# A helical minibinder against a bacterial nuclear transport factor 2 family protein

This site on a bacterial nuclear transport factor 2 family protein mixes aromatic and aliphatic side chains with acidic residues and exposed glycine backbone. A binder has to cover the nonpolar surface while leaving the neighbouring polar groups either hydrated or paired.

Target sequence: MKTLSILLFSLIAFNVFAQKGTVQEKQSFDEYKEVAKALQPYIESAKTGDGKLSRSAFYAHAHVVGSVNGEVYNVTADQFEDIVSEGGPSKNVEHHIAWIDISGPAAAAKVEFYDWGGFRFTDFFVLYKENGKWKISGKVYNSHANN

Starting binder, 82 residues: EFDEDDEDDEFDEDDEDDGEYTEDERKIRMMLTPGRVPKGILRRMLKKLRAAKTPEEKEEIMQQALKLARRRQKSLQKAAAQ

The predicted pose of the binder on its target:
């Protein structure tokens, strides 16, 4: 009787841990996809030079700070919209999302761009989820003078 | 409200070159765009680059672009600090 009860409790506890793990993994992957989706307007804008598309990925008060060939620029998202539009398309740009790290409504991401305006860029994003929607609150970046 | 002096920086209106840029042209655009270099200056810089016949001439033009980017960045910093 007691040995059966111990086995039953152990079996129930194992199932709870296993079920909790799979639910948590699914929720994490769903959030990863949502953050990656939120980055897509910015990523596509690198190819198209569509500054309004880029801007749509950012919070109203977001900031962009980084360097191009050693010169540092510190701008608002509104100013960055104009910079993207004036820079024009980069037809051959490639990218890869190196990682996304999520903690509840907060996230960070690293994206590598190859041949954006003839440079390689490393972009770091911070994002926040508000009212069910992820937006970029800040981006910092570095350019690589590989050519 | 929005009375920027750079509205007429499109002086070279008809110098269309197929809409395709070489790698060096893309680099000059990327180096000069974050400082909001006027479009007329950018277009003249690109014209110089296209006319360049030797690697040495191209490198000189790239160095001119870098110097311009530095002056623009410094000017923007000075204005922001005041």
């Amino acid at each position: 009787m007691k040995t059966l009860s111990i086995l039953l409790f152990s079996l129930i506890a194992f199932n709870v841990f296993a079920q909790k793990g799979t639910v948590q993994e699914k929720q994490s992957f769903d959030e990863y996809k949502e953050v990656a989706k939120a980055l897509q307007p910015y990523i596509e804008s690198a190819k198209t030079g569509d500054g309004k598309l880029s801007r749509s990925a950012f919070y109203a008060h977001a900031h962009v700070v980084g360097s191009v060939n050693g010169e540092v620029y510190n701008v608002t998202a509104d100013q960055f919209e104009d910079i993207v539009s004036e820079g024009g398309p980069s037809k051959n740009v490639e990218h890869h999302i190196a990682w996304i790290d999520i903690s509840g409504p907060a996230a960070a991401a690293k994206v590598e761009f190859y041949d954006w305006g003839g440079f390689r860029f490393t972009d770091f994003f911070v994002l926040y989820k508000e009212n069910g929607k992820w937006k970029i609150s800040g981006k910092v970046y570095n350019s690589h003078a590989n050519n | 409200e929005f009375d920027e002096d750079d509205e007429d920086d499109e002086f070279d209106e008809d110098d269309e070159d197929d809409g395709e840029y070489t790698e060096d042209e893309r680099k000059i655009r990327m180096m000069l765009t974050p400082g909001r270099v006027p479009k007329g200056i950018l277009r003249r810089m690109l014209k110089k680059l296209r006319a360049a016949k030797t690697p040495e001439e191209k490198e000189e033009i790239m160095q001119q672009a870098l110097k311009l980017a530095r002056r623009r960045q410094k000017s923007l910093q000075k204005a922001a600090a005041q």

All structures and binding effects here are computed, and none has been tested experimentally. Each round mutates the best design so far, called the incumbent.

## The first helix and the aromatic patch

In round 1, the Arg26Gln + Met30Phe variant's predicted grip on the target is far looser than before. In the incumbent's first helix, Arg26 forms a salt bridge with target Asp115, and Met30 nestles among target Val68, Trp116, Gly117, Phe119 and Phe121. Glutamine gives up the charge, and a rigid ring may fit less well than flexible methionine. The variant cannot be placed reliably, so either could be responsible.

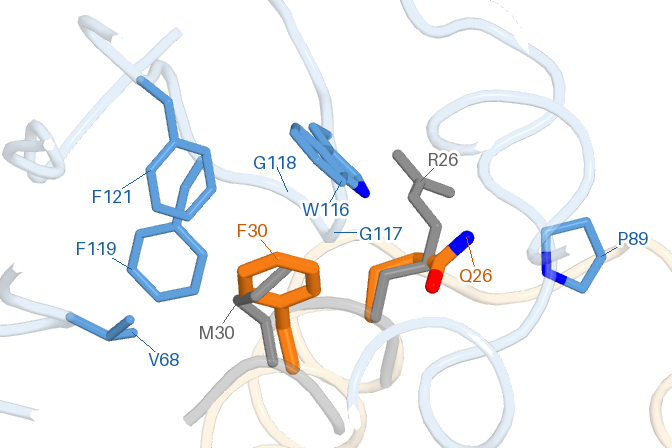
Arg26Gln + Met30Phe, with old side chains gray, new ones orange, and target residues including Trp116, Phe119 and Phe121 blue. The close-ups each come from a single predicted structure, whose polar contacts are dashed; the description keeps to bonds found in a majority of the models.

In round 2, the Met31Tyr + Leu66His variant is expected to lose much of its affinity for the target. Binder Met31 rests against target Phe119, while Leu66, in the third helix, only grazes target Asn69. Both mutations replace nonpolar chains with more polar rings that may be awkward to accommodate, but no dependable complex emerges to show this.

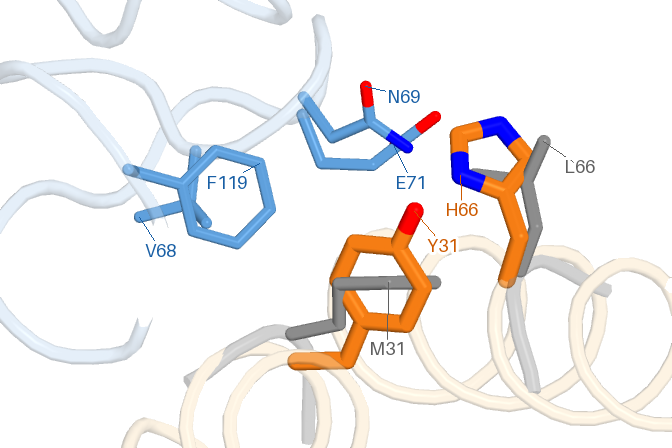
Met31Tyr + Leu66His superimposed on the incumbent's pose, near target Asn69 and Phe119.

Relative to the incumbent, Glu23Tyr + Met31Leu makes the modelled interaction much weaker in round 3. Binder Glu23, in the first helix, sits at the margin near target Gly118 and Asn147. Leucine keeps position 31 hydrophobic, although its branched shape may meet target Phe119 less well. The variant's placement is uncertain, and the two effects cannot be separated.

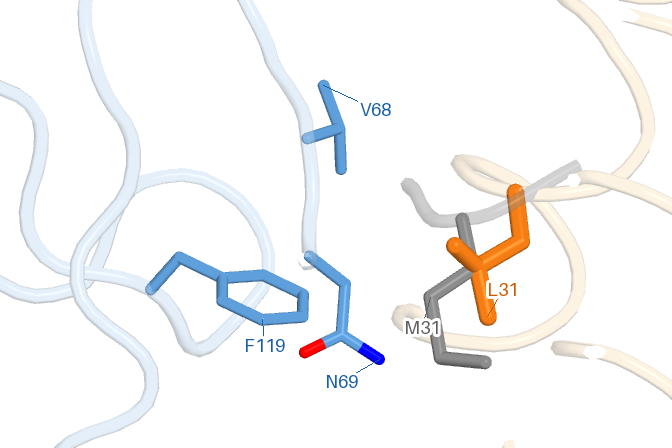
Met31Leu overlaid on the incumbent's pose, with target Val68, Asn69 and Phe119.

## The acidic helix and the neighbouring strands

If Arg36Thr is made, as in round 4, the binder is predicted to bind far worse. From the loop after the first helix, Arg36 forms salt bridges with target Asp82 and Glu86. No trustworthy pose is found with threonine, which probably lacks both the reach and the charge to engage this acidic helix.

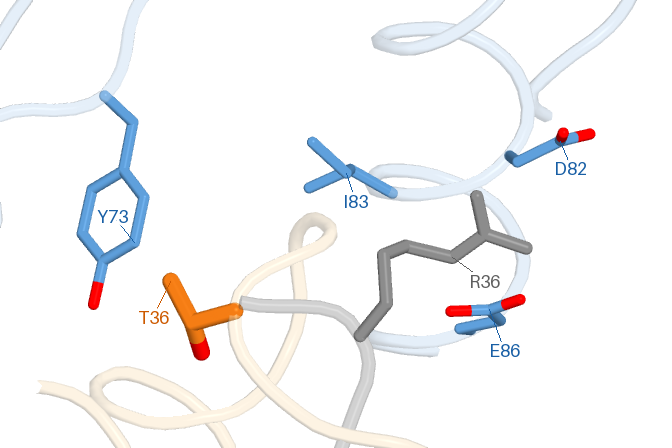
Arg36Thr superimposed on the incumbent's pose, beside target Asp82, Ile83 and Glu86.

For the binder carrying Lys27Gln + Met31Asn in round 5, the computed association is strongly disfavored relative to the incumbent. Binder Lys27 lies along target Gly118 and Phe119 and shares a backbone hydrogen bond with Gly117. Shorter amides at positions 27 and 31 plausibly leave the target's ring less well covered, though the bound arrangement is unresolved.

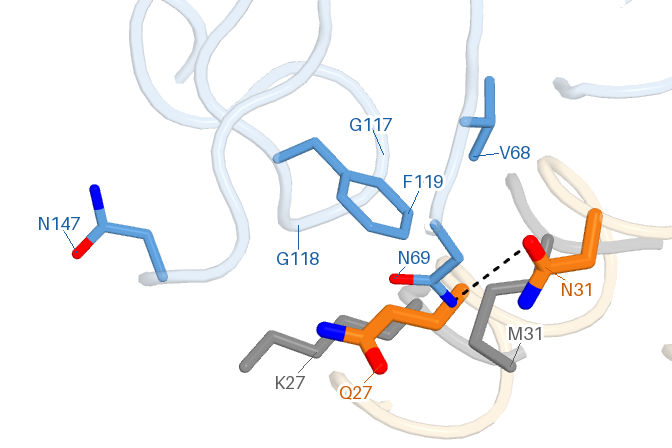
Lys27Gln + Met31Asn, with target Gly117, Gly118 and Phe119.

In round 6, the Thr33Asn + Leu66Thr variant's modelled grip is much looser than before. Binder Thr33, late in the first helix, fits against target Ile83, Glu86 and Gly87. Asparagine lacks its methyl group, and threonine at position 66 has less reach toward target Asn69. Without a reliable pose, both explanations are tentative. The starting design remains the incumbent.

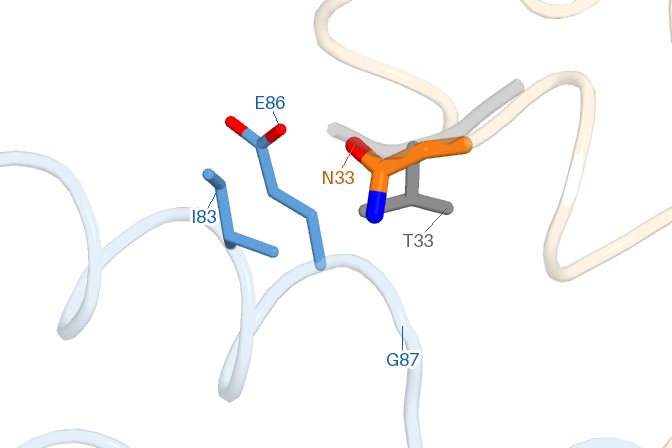
Thr33Asn beside target Ile83, Glu86 and Gly87.

In round 7, the Gln73Asn variant is predicted to gain a great deal of affinity and becomes the incumbent. In the third helix, binder Gln73 touches target Tyr73 and hydrogen-bonds to the backbone of target Val72. Asparagine keeps both contacts and adds packing and a hydrogen bond with target Glu71, suggesting that an amide held one methylene closer matches this strand better. Elsewhere, binder Lys27 and Gln77 gain hydrogen bonds to the target backbone at Ala145 and Asn74, respectively, while Arg36 releases target Asp82.

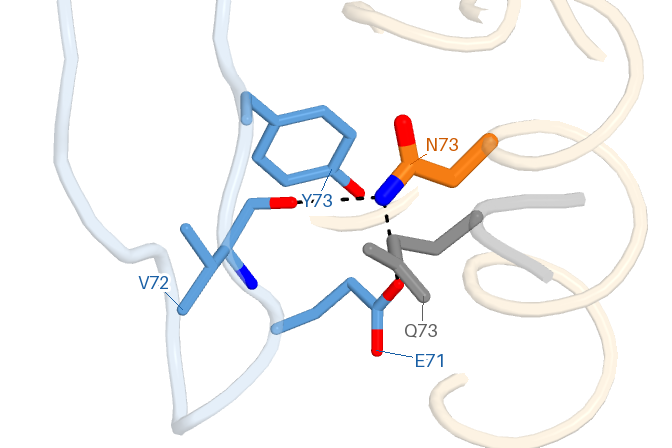
Binder Gln73Asn, with target Glu71, Val72 and Tyr73.

Relative to this incumbent, Glu23Asp + Arg29Lys makes the predicted interaction far weaker in round 8. Both mutations shorten first-helix side chains without altering charge. Position 23 loses its faint contact with target Gly118, Ala145 and Asn147, while position 29 stays only loosely near target Gly87. These small differences do not explain so large a loss.

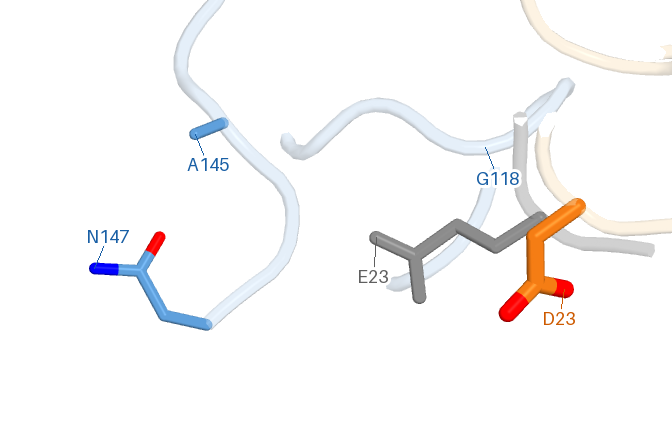
Glu23Asp, with target Gly118, Ala145 and Asn147.

## Around the target's glycines

If Thr33Ala is made, in round 9, the binder is expected to bind worse. Alanine still meets target Glu86 but no longer reaches Ile83 or Gly87, so threonine probably fills useful space. Binder Lys27 also loses its hydrogen bonds to the target backbone, and Arg36 its salt bridge with target Glu86. New contacts from binder Arg29 and Arg36 apparently do not compensate.

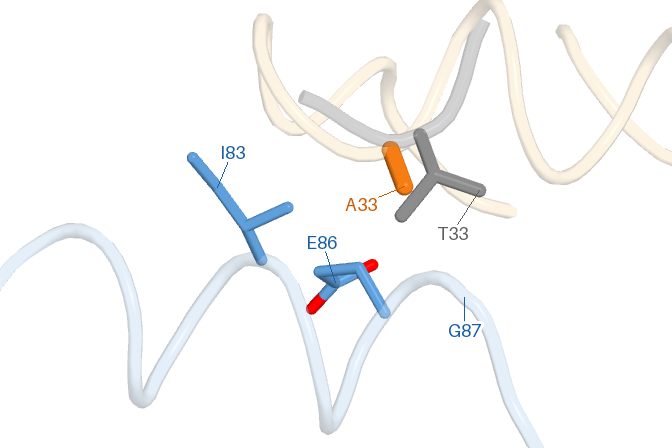
Thr33Ala, with target Ile83, Glu86 and Gly87.

For the binder carrying Lys27Arg + Pro34Ile + Lys74Arg in round 10, the modelled association is favored over the incumbent's, and all three mutations are carried forward. Arg27 keeps the backbone bond to target Gly117 and hydrogen-bonds to the backbone of Gly118 in place of Ala145. Near the end of the first helix, Ile34 retains target Tyr73 and exchanges Ile83 for Val68, a suitable setting for a branched hydrocarbon. In the third helix, Arg74 forms a salt bridge with target Glu71, where lysine had no lasting contact. The whole pose shifts and binder Arg36 loses its bridge to target Glu86. No single mutation can be credited.

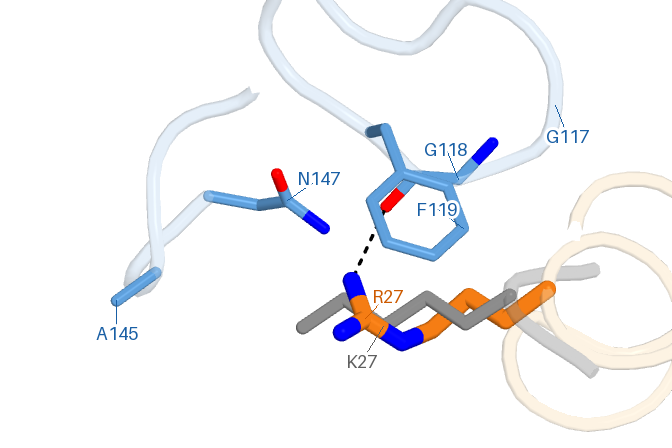
Lys27Arg, with target Gly117, Gly118, Phe119 and Ala145.

In round 11, the Glu23Arg variant's predicted grip is about as tight as before, and the incumbent stays. Arginine turns a glancing contact with target Gly118 into a hydrogen bond to its backbone. This peripheral position tolerates charge reversal, and the new bond may do little more than replace one to water.

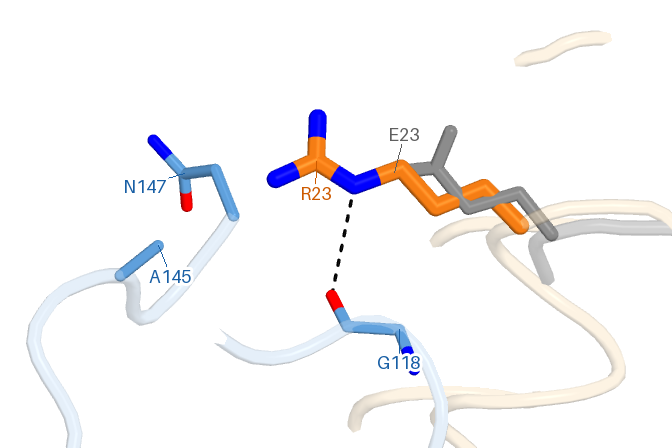
Glu23Arg near target Gly118, Ala145 and Asn147.

In round 12, the Arg29Lys variant is expected to keep roughly the incumbent's affinity and is not adopted. Lysine gives up arginine's hydrogen bond to the backbone of target Gly87, and binder Asp18 loses one to target Lys91. Both bonds seem dispensable. This points toward Glu23Asp as the problem in round 8, although the incumbent has since changed.

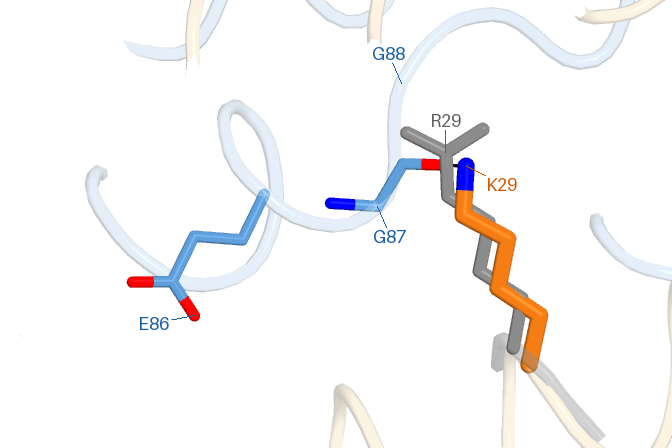
Arg29Lys near target Glu86, Gly87 and Gly88.

## The face formed by the binder's helices

Relative to the incumbent, Gly35Trp + Lys39His + Arg70Leu makes the computed interaction much weaker in round 13. Binder Gly35 ends the first helix near target Tyr73, and Lys39, in the second, forms a salt bridge with target Glu86. Arg70, in the third, lies against target Glu71 and hydrogen-bonds to the backbone of Asn69. The variant has no convincing placement. Removing positive charges near carboxylates could explain the loss, as could crowding by tryptophan.

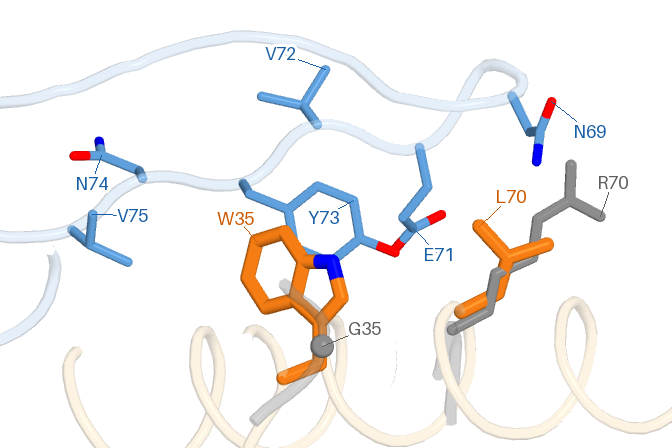
Gly35Trp + Arg70Leu overlaid on the incumbent's pose, with target Asn69, Glu71 and Tyr73.

If Arg27Trp + Met31Leu + Ile34Val is introduced, in round 14, the binder is predicted to bind far worse. Trp27 still touches target Phe119 but lacks the hydrogen bonds to Gly117 and Gly118. Leu31 leaves target Phe119 and only skims Val68, Asn69 and Tyr73, whereas Val34 keeps isoleucine's partners. Among other losses, binder Met30 parts from target Trp116. The contacts implicate positions 27 and 31 without isolating either.

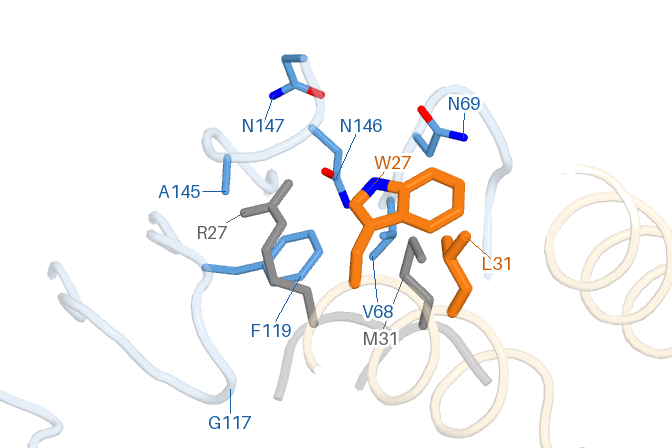
Arg27Trp + Met31Leu, with target Val68, Asn69, Gly117 and Phe119.

For the binder carrying Arg27Gly + Met31Arg + Arg74Gln in round 15, the predicted association is heavily disfavored. Glycine removes the side chain lying along target Gly118 and Phe119 and may loosen the helix. Arg31 brings charge to a nonpolar contact, and Gln74 cannot form a salt bridge with target Glu71. Any of these could matter, and the complex is too uncertain to distinguish them.

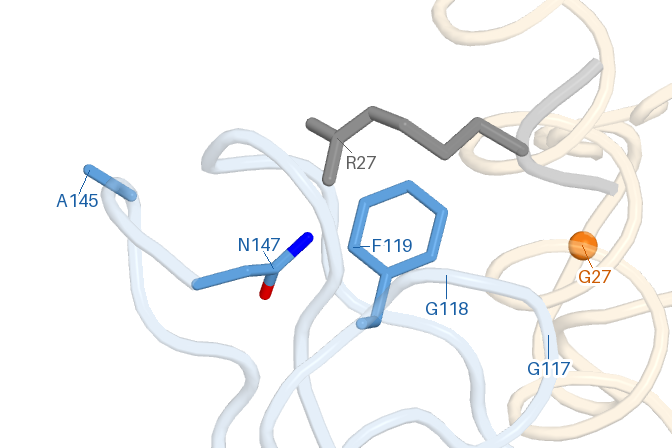
Arg27Gly superimposed on the incumbent's pose, with target Gly117, Gly118 and Phe119.

In round 16, the Thr33Trp variant's modelled grip is looser than before. Tryptophan retains target Ile83, Glu86 and Gly87 and adds a hydrogen bond to the Ile83 backbone, while binder Arg27 gains one to the backbone of target Ala145. The contacts do not account for the decline, though the large ring may impose strain.

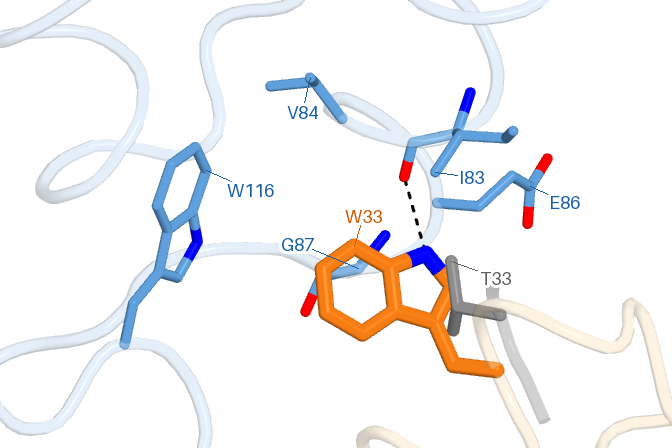
Thr33Trp, with target Ile83, Glu86, Gly87 and Trp116.

In round 17, the Gly35Ala + Leu66Gln variant is predicted to gain affinity, and both mutations are kept. Ala35 settles against target Tyr73, which glycine only brushed, and alanine generally stabilizes helices. Gln66 preserves leucine's contact with target Asn69 and adds hydrogen bonds to its side chain and backbone. Binder Ile34 reaches target Ile83 and Arg36 regains its bridge to target Glu86, although Arg70 loses its bond to target Asn69. Either mutation, or both, may supply the benefit.

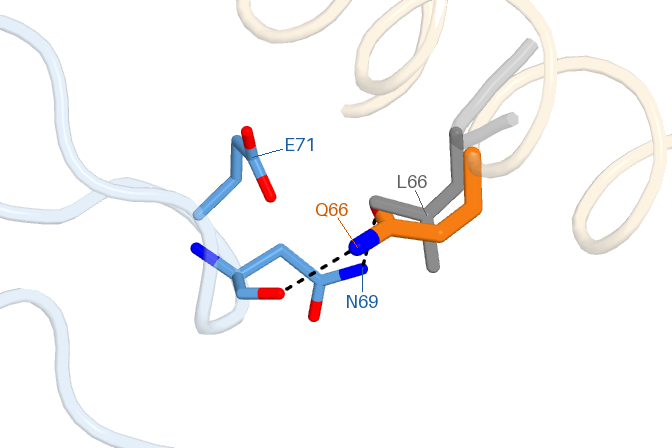
Leu66Gln, with target Asn69 and Glu71.

## The whole interface

The best design carries Lys27Arg + Pro34Ile + Gly35Ala + Leu66Gln + Gln73Asn + Lys74Arg. Its interface is modelled with confidence, and it is predicted to bind far better than the starting design.

Final sequence: EFDEDDEDDEFDEDDEDDGEYTEDERRIRMMLTIARVPKGILRRMLKKLRAAKTPEEKEEIMQQAQKLARRRNRSLQKAAAQ

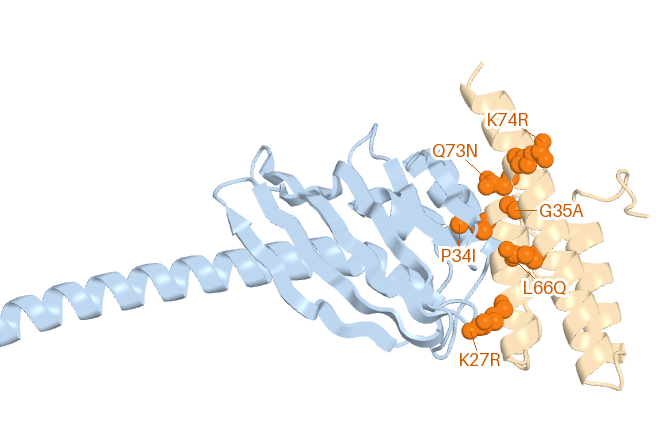
The final complex, with the target pale blue, the binder pale orange and the mutated side chains as orange spheres.

The predictions favor a nonpolar centre on the binder's first helix. Met30 lies among target Trp116, Phe119 and Phe121, Met31 against Phe119, and Ile34 and Ala35 against Tyr73. Every variant replacing Met31 fares poorly, although none changes it alone. At binder position 33, threonine is preferred to both smaller alanine and bulkier tryptophan.

Around this centre, the favored design sets positive side chains against the target's acids: Arg26 with Asp115, Arg36 with Glu86, and Arg70 with Glu71. Of these, only Arg36 is tested alone, and the salt bridge from binder Arg74 does not persist in the final model. Hydrogen bonds complete the rim, from Arg27 to target Gly117 and Gly118, from Gln66 to target Asn69, and from Asn73 to target Glu71 and Val72. The short amide at binder position 73 is the clearest individual gain.

Binder positions 23 and 29 tolerate arginine and lysine, respectively, without benefit. The predictions argue against removing Arg36 or markedly resizing Thr33 and, less directly, against aspartate at position 23, replacing methionine at 30 or 31, or giving up the long basic side chain at 27.